# Changing a Minibinder Against Immunity Protein 50

The target is Immunity protein 50 of a polymorphic toxin system, from an unclassified Acidovorax.

Target sequence: MQASNFLLQSGIYLVAGNAQLDLHNDYDFVSVEFNVAVQAVDLRWQRSSSTRVSKDLPLCVSLKFEDVTHFEAIPGDPSFPKSESLCLSSFGYCTNDEWGKSQFWVEKEPEQDWGWSFQFQSKQEFRIRGAKAKVEFKH

Starting 66-residue binder: GYLEQVRKAIKVARELGADEYTEMLERIEKKMIENPGDEEVFKEWDSILVMFNSYLFRRHGNKKVN

Folding the sequences together gives this model.
Amino acid sequence: MQASNFLLQSGIYLVAGNAQLDLHNDYDFVSVEFNVAVQAVDLRWQRSSSTRVSKDLPLCVSLKFEDVTHFEAIPGDPSFPKSESLCLSSFGYCTNDEWGKSQFWVEKEPEQDWGWSFQFQSKQEFRIRGAKAKVEFKH
Amino acid sequence: GYLEQVRKAIKVARELGADEYTEMLERIEKKMIENPGDEEVFKEWDSILVMFNSYLFRRHGNKKVN
Repeated sequence: MQASNFLLQSGIYLVAGNAQLDLHNDYDFVSVEFNVAVQAVDLRWQRSSSTRVSKDLPLCVSLKFEDVTHFEAIPGDPSFPKSESLCLSSFGYCTNDEWGKSQFWVEKEPEQDWGWSFQFQSKQEFRIRGAKAKVEFKH
Repeated sequence: GYLEQVRKAIKVARELGADEYTEMLERIEKKMIENPGDEEVFKEWDSILVMFNSYLFRRHGNKKVN
């Protein structure tokens, strides 16, 4: 799956143009939405209200996946604090032959048929495959 | 040692009112007491400590458990 306007870096950074956004430390996950009618997934983050985080960063980040052919949502471990489902631990690429027994890659250029995995501190995980991914910002 | 480190983390979690973290930390403390020298318990603690220090940094500024 090809990202049209952003890159991953080190499993936690989203890089678009001159912006490098720390989705692990500087953003809180808000929601995942799967729209069946148009086969789209939207993952949304909001900038942390912590004083350590610059208000010059985008207020909202949306990752939008189109022509989705696979979407899997794995709930977090109930023994972990629930707030840790709002903390992205890492995200990257996931191979097709490993969707049930996944291998996860953050520093490798993806092949066209690779999916995406979003892994949270609570062990919550989303696995997404489709044709295209893009990022949108709101200030 | 590790047990002293866990007990410091429990104190911090209680002071912050982080109840779910306090419960998790108390469970790993018990495992350490009941299984002295257990390598798998130490690995579990390392993971929990990284998670808790990340939580402290994200929510409470520069607090950290060493």

The target's site is mostly loops. Its stretch from S79 to E84, ending in a short helix, lies beside a patch containing H24, N25, D28, R52, C87 and Q121. The binder presents helix 2 (including positions 20–27) and helix 3 (including positions 39–59).

All structures and outcomes here are computed, and none comes from an assay. Each mutant is built from and compared with the reference, the best design so far. Changes are always in the binder, and their contact partners are always in the target.

## 1. M51L + R59K

Problem: M51 rests against the target's F80, and R59 forms a salt bridge with D28. What does M51L + R59K do to predicted affinity?

Solution: It raises it, and this mutant becomes the reference. L51 reaches E84 and Q121 as well as F80, while K59 keeps the bridge. Branched leucine may fit this spot better, though neither change is tested alone.

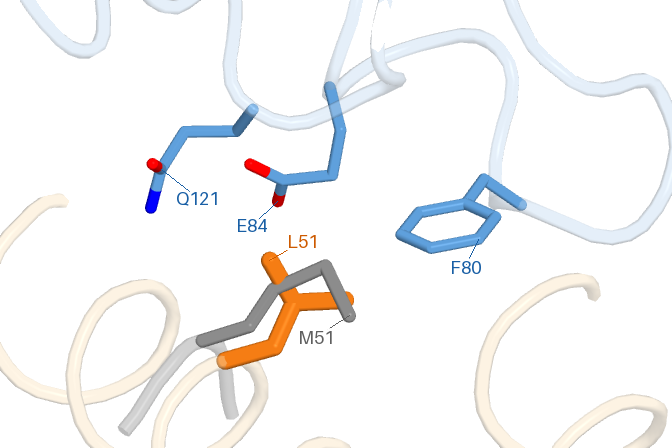
M51L beside the target's F80, E84 and Q121, with the old side chain gray, the new one orange and target residues blue. Here and below, any dashes link polar atoms that lie close in one sampled model; the text goes by what most predictions agree on, which may be fewer bonds.

## 2. E20K + S54E

Problem: E20 lies against the target's P81 and K82 and hydrogen-bonds to the K82 backbone. S54 now only grazes H24 and Q121. Is E20K + S54E predicted to bind more tightly than the reference?

Solution: No; predicted binding is far weaker, with no reliable pose. Lysine cannot accept a backbone hydrogen bond and brings positive charge near K82. Glutamate may also be too long for position 54.

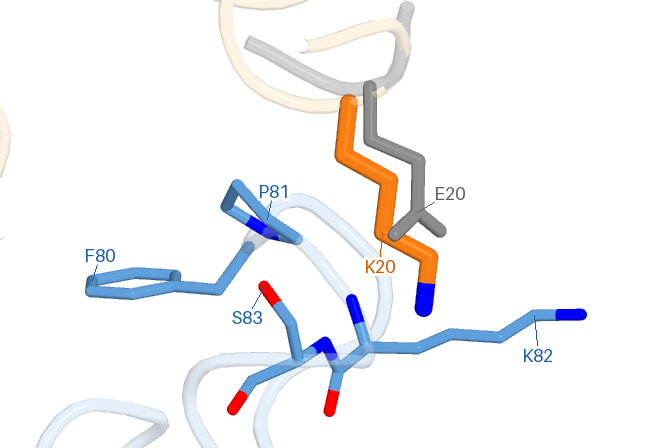
E20K, overlaid on the earlier pose, near the target's P81, K82 and S83.

## 3. S54Y + F57L

Problem: S54 brushes the target's H24 and Q121, and F57 leans on N25 and R52. Is it correct that S54Y + F57L outperforms the reference in predicted binding?

Solution: No; it underperforms badly and cannot be placed with confidence. Tyrosine may crowd position 54, while leucine removes a flat ring suited to lying against arginine.

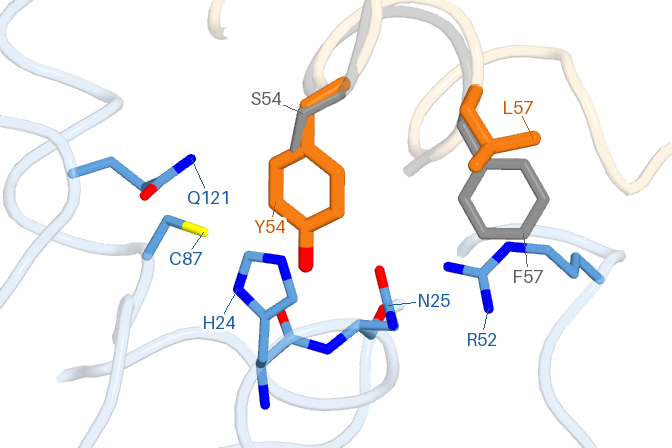
S54Y + F57L, overlaid on the earlier pose, near the target's H24, N25, R52 and Q121.

## 4. M24F + E39P + L51S

Problem: M24 touches the target's F80 and P81, E39 has no lasting partner, and L51 meets F80, E84 and Q121. Does M24F + E39P + L51S compromise predicted recognition?

Solution: Yes, severely, and the pose becomes uncertain. Serine gives up leucine's nonpolar bulk, and proline may disturb helix 3. Either could mask whatever M24F does.

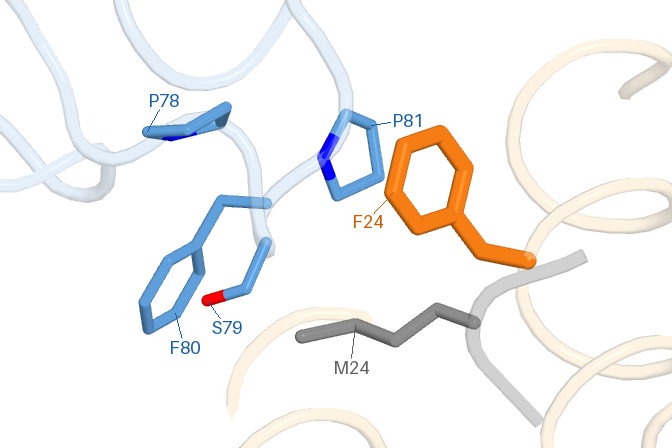
M24F beside the target's S79, F80 and P81.

## 5. E20Y + Y21Q

Problem: E20 hydrogen-bonds to the target's K82 backbone. Y21 sits against P81 and E84 and hydrogen-bonds to E84. What outcome for binding would you anticipate from E20Y + Y21Q?

Solution: A steep predicted decline, without a trustworthy pose. Losing both the carboxylate at 20 and the ring at 21 plausibly loosens helix 2's hold around P81.

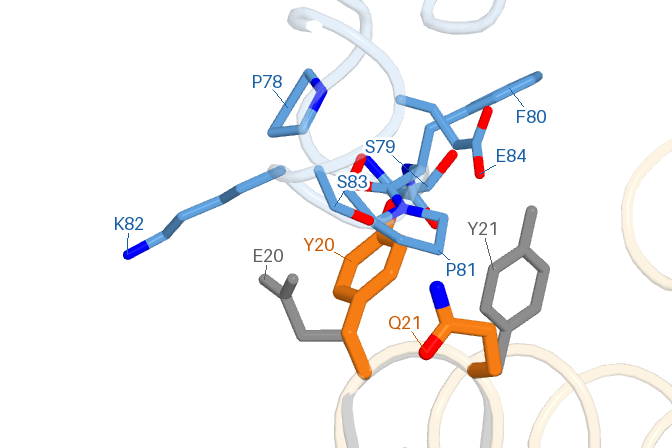
E20Y + Y21Q, overlaid on the earlier pose, near the target's P81, K82 and E84.

## 6. F57I + K59R

Problem: F57 contacts the target's N25 and R52, and K59 pairs with D28. How does F57I + K59R affect predicted affinity?

Solution: It reduces it sharply, leaving no dependable pose. Arginine at 59 already bridges to D28 in the starting design, so the lost ring at 57 is the likelier cause.

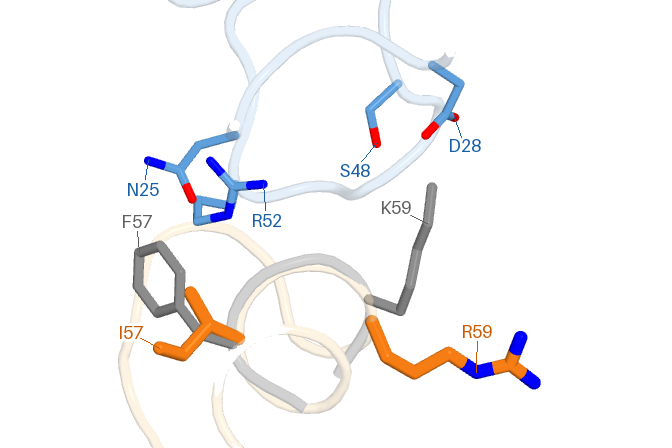
F57I + K59R, overlaid on the earlier pose, near the target's N25, D28 and R52.

## 7. V50A + S54D

Problem: V50 makes no consistent contact, and S54 lightly touches the target's H24 and Q121. Is V50A + S54D expected to bind more tightly than the reference?

Solution: Yes, it is predicted to bind more tightly and becomes the reference. D54 hydrogen-bonds to both H24 and Q121, while A50 stays off the target. The binder's R58 gains contact with H24, and L51 loses E84. Aspartate probably reaches these polar partners without the bulk of glutamate or tyrosine, although V50A may contribute.

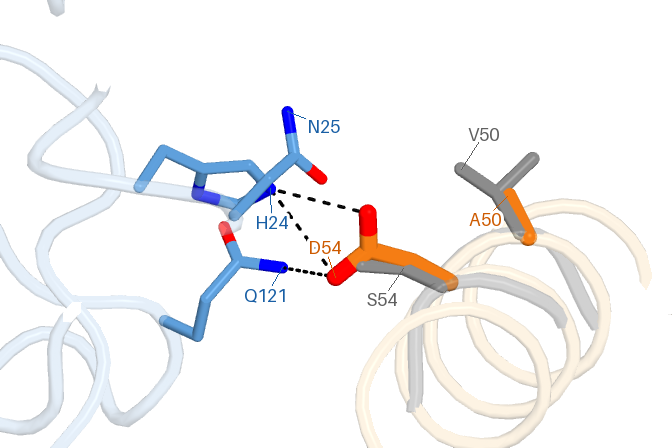
V50A + S54D, shown with the target's H24, N25 and Q121.

## 8. D54A + R58E

Problem: D54 hydrogen-bonds to the target's H24 and Q121. R58 lies against H24, N25 and C87, forms a salt bridge with E84, and makes a backbone hydrogen bond with R52. Does D54A + R58E outperform the reference in predicted binding?

Solution: No; it falls far short, and its placement is unresolved. Alanine's side chain cannot hydrogen-bond, and glutamate at 58 probably repels E84.

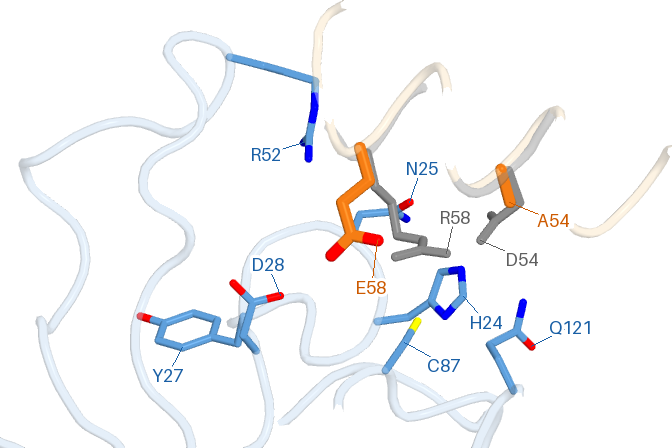
D54A + R58E, overlaid on the earlier pose, near the target's H24, N25, R52 and Q121.

## 9. M24R + L51P + R58K

Problem: M24 meets the target's F80 and P81, L51 meets F80 and Q121, and R58 spans H24, N25, R52, E84 and C87. Does M24R + L51P + R58K compromise predicted recognition?

Solution: Yes, heavily, and no convincing pose emerges. Proline may kink helix 3, arginine puts charge against a nonpolar patch, and lysine lacks arginine's broad tip. Their effects cannot be separated.

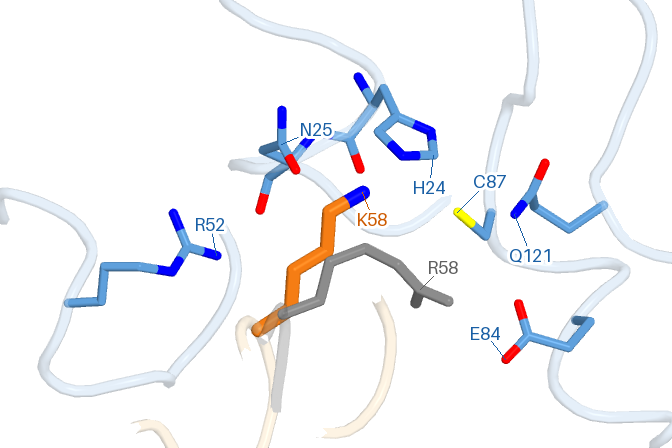
R58K, overlaid on the earlier pose, near the target's H24, N25, E84 and C87.

## 10. Y21H + M24F + F57Y

Problem: Y21 touches the target's P81 and hydrogen-bonds to E84, M24 touches F80 and P81, and F57 rests on R52. What would you anticipate for binding with Y21H + M24F + F57Y?

Solution: A predicted improvement, making this the reference. H21 and Y57 preserve their predecessors' contacts, F24 adds S79, and the binder's L51 regains E84. A broader ring over the S79–P81 loop may help, but the credit is shared. Mutant 4 also carries M24F, so its decline probably stems from its other changes.

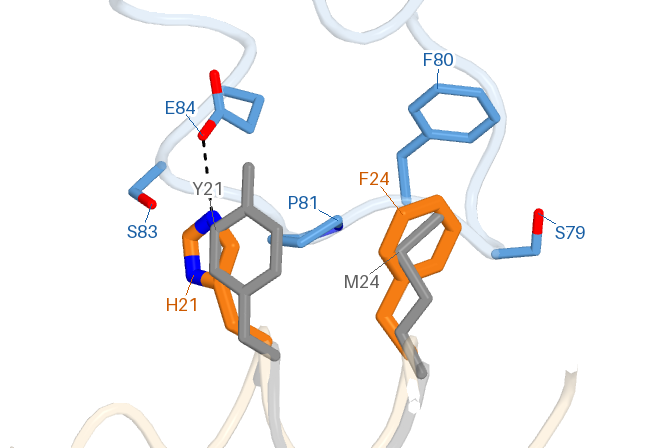
Y21H + M24F beside the target's S79, F80, P81 and E84.

## 11. H21F + Y57E

Problem: H21 lies against the target's P81 and hydrogen-bonds to E84, while Y57 lies along R52. What does H21F + Y57E do to predicted affinity?

Solution: It reduces it greatly, and the pose is no longer credible. Phenylalanine cannot donate the hydrogen bond that histidine and tyrosine offer E84. Glutamate might attract R52, but sacrifices the ring's surface.

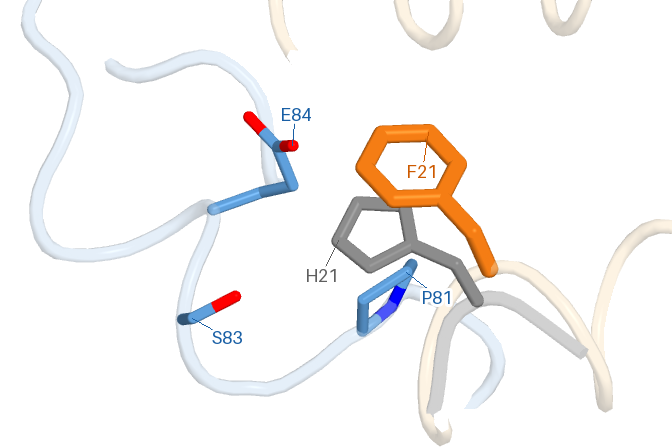
H21F, overlaid on the earlier pose, near the target's P81, S83 and E84.

## 12. E20D + G61P

Problem: E20 touches the target's P81 and K82 and hydrogen-bonds to the K82 and S83 backbone. G61, in a loop, has no regular partner. Is E20D + G61P predicted to bind more tightly than the reference?

Solution: Yes, and it becomes the reference. D20 lies less closely against K82 but keeps both backbone bonds and adds a hydrogen bond to S83. P61 grazes S50 and R52. The binder's L51 gains P81, while D54 comes near the like-charged E84. Aspartate may cap the target's short helix more neatly, and proline may stiffen the binder's loop.

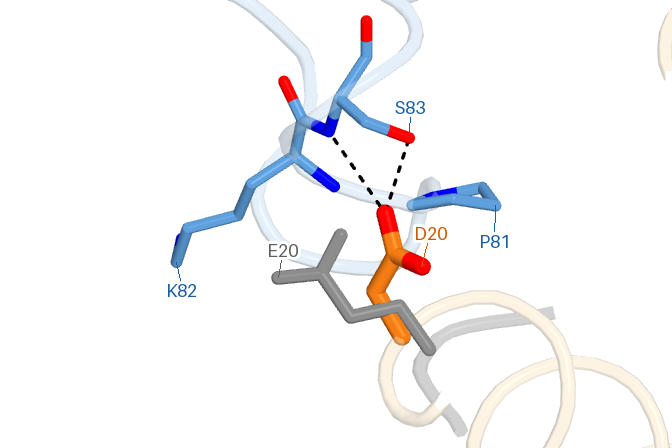
E20D beside the target's P81, K82 and S83.

## 13. F24M + L51M

Problem: F24 covers the target's S79, F80 and P81, and L51 touches P81 and Q121. Is it correct that F24M + L51M outperforms the reference in predicted binding?

Solution: No; it underperforms. M24 retains only P81, while M51 meets F80, P81 and E84 but loses Q121. Two flexible methionines probably fit less snugly than phenylalanine and leucine.

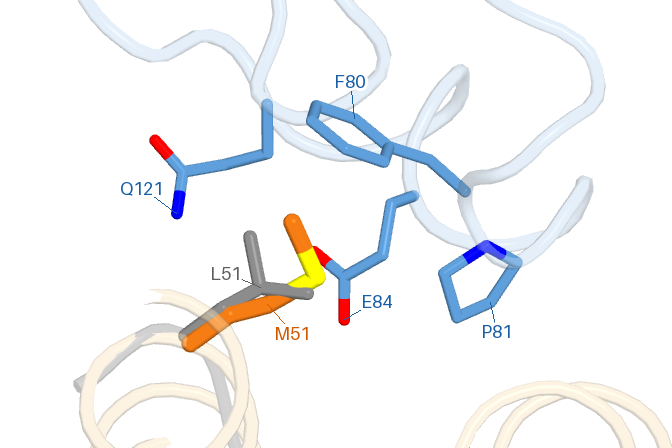
L51M beside the target's F80, P81, E84 and Q121.

## 14. D20E + Y57V

Problem: D20 touches the target's P81 and hydrogen-bonds to K82 and S83. Y57 rests on R52 and shares a backbone hydrogen bond with it. Does D20E + Y57V compromise predicted recognition?

Solution: Yes, it does. E20 keeps the hydrogen bonds and again lies against K82, whereas V57 retains only the backbone bond. The binder's L51 loses P81, and D54 is no longer close to E84. The missing ring at 57 seems the likeliest cost, though it is not isolated.

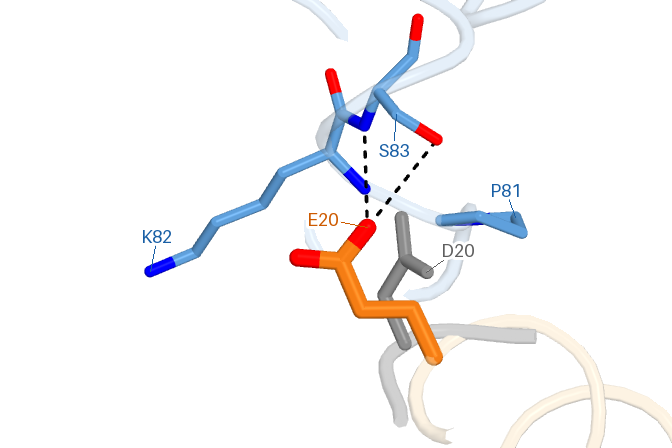
D20E beside the target's P81, K82 and S83.

## 15. F24L + R27N + Y57E

Problem: F24 spans the target's S79 to P81, R27 touches S79 and hydrogen-bonds to its backbone, and Y57 rests on R52. What would you expect for binding with F24L + R27N + Y57E?

Solution: A large predicted decline. L24 touches only P81, N27 has no persistent contact, and E57 keeps only the backbone bond with R52, forming no salt bridge. All three side chains are smaller and probably cover too little of the target.

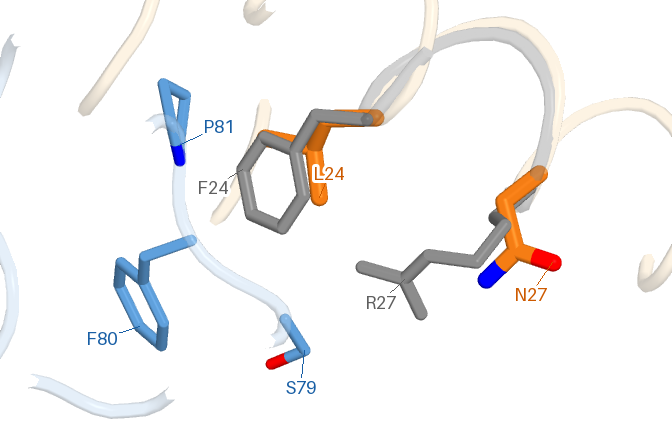
F24L + R27N beside the target's S79, F80 and P81.

## 16. R27M + R58Q

Problem: R27 hydrogen-bonds to the target's S79 backbone, and R58 pairs with E84 while touching H24, N25, R52 and C87. How does R27M + R58Q affect predicted affinity?

Solution: It lowers it drastically, and the binder's position is uncertain. Methionine cannot replace the hydrogen bond, nor neutral glutamine the salt bridge; either loss could be responsible.

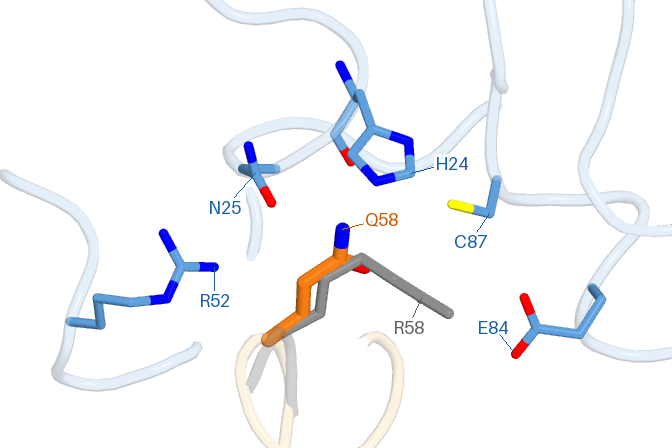
R58Q, overlaid on the earlier pose, near the target's H24, N25, E84 and C87.

## What the target favors

The best design is mutant 12, which has a confidently modelled interface and is predicted to bind far better than the start. It carries E20D + Y21H + M24F + V50A + M51L + S54D + F57Y + R59K + G61P.

Final sequence: GYLEQVRKAIKVARELGADDHTEFLERIEKKMIENPGDEEVFKEWDSILALFNDYLYRKHPNKKVN

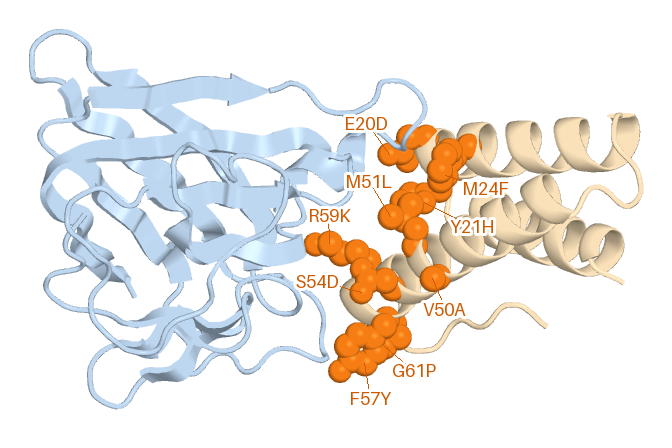
The whole final complex, with the target pale blue, the binder pale orange and side chains that differ from the start as orange spheres.

On binder helix 2, the predictions favor an acid at 20 for the target's K82 and S83 backbone, and a hydrogen-bonding ring at 21 for P81 and E84. Phenylalanine at 24 covers S79 to P81, and arginine at 27 reaches the S79 backbone.

On helix 3, they favor leucine at 51 against the target's P81 and Q121, aspartate at 54 for H24 and Q121, and an aromatic ring at 57 against R52. Arginine at 58 and a positive residue at 59 pair with the target's E84 and D28, respectively.

Because changes come in groups, these preferences remain inferences. The predictions argue against removing the acid at 20, the ring's hydrogen-bond donor at 21, the rings at 24 and 57, or the arginines at 27 and 58. They also discourage long or bulky side chains at 54, and serine or proline at 51.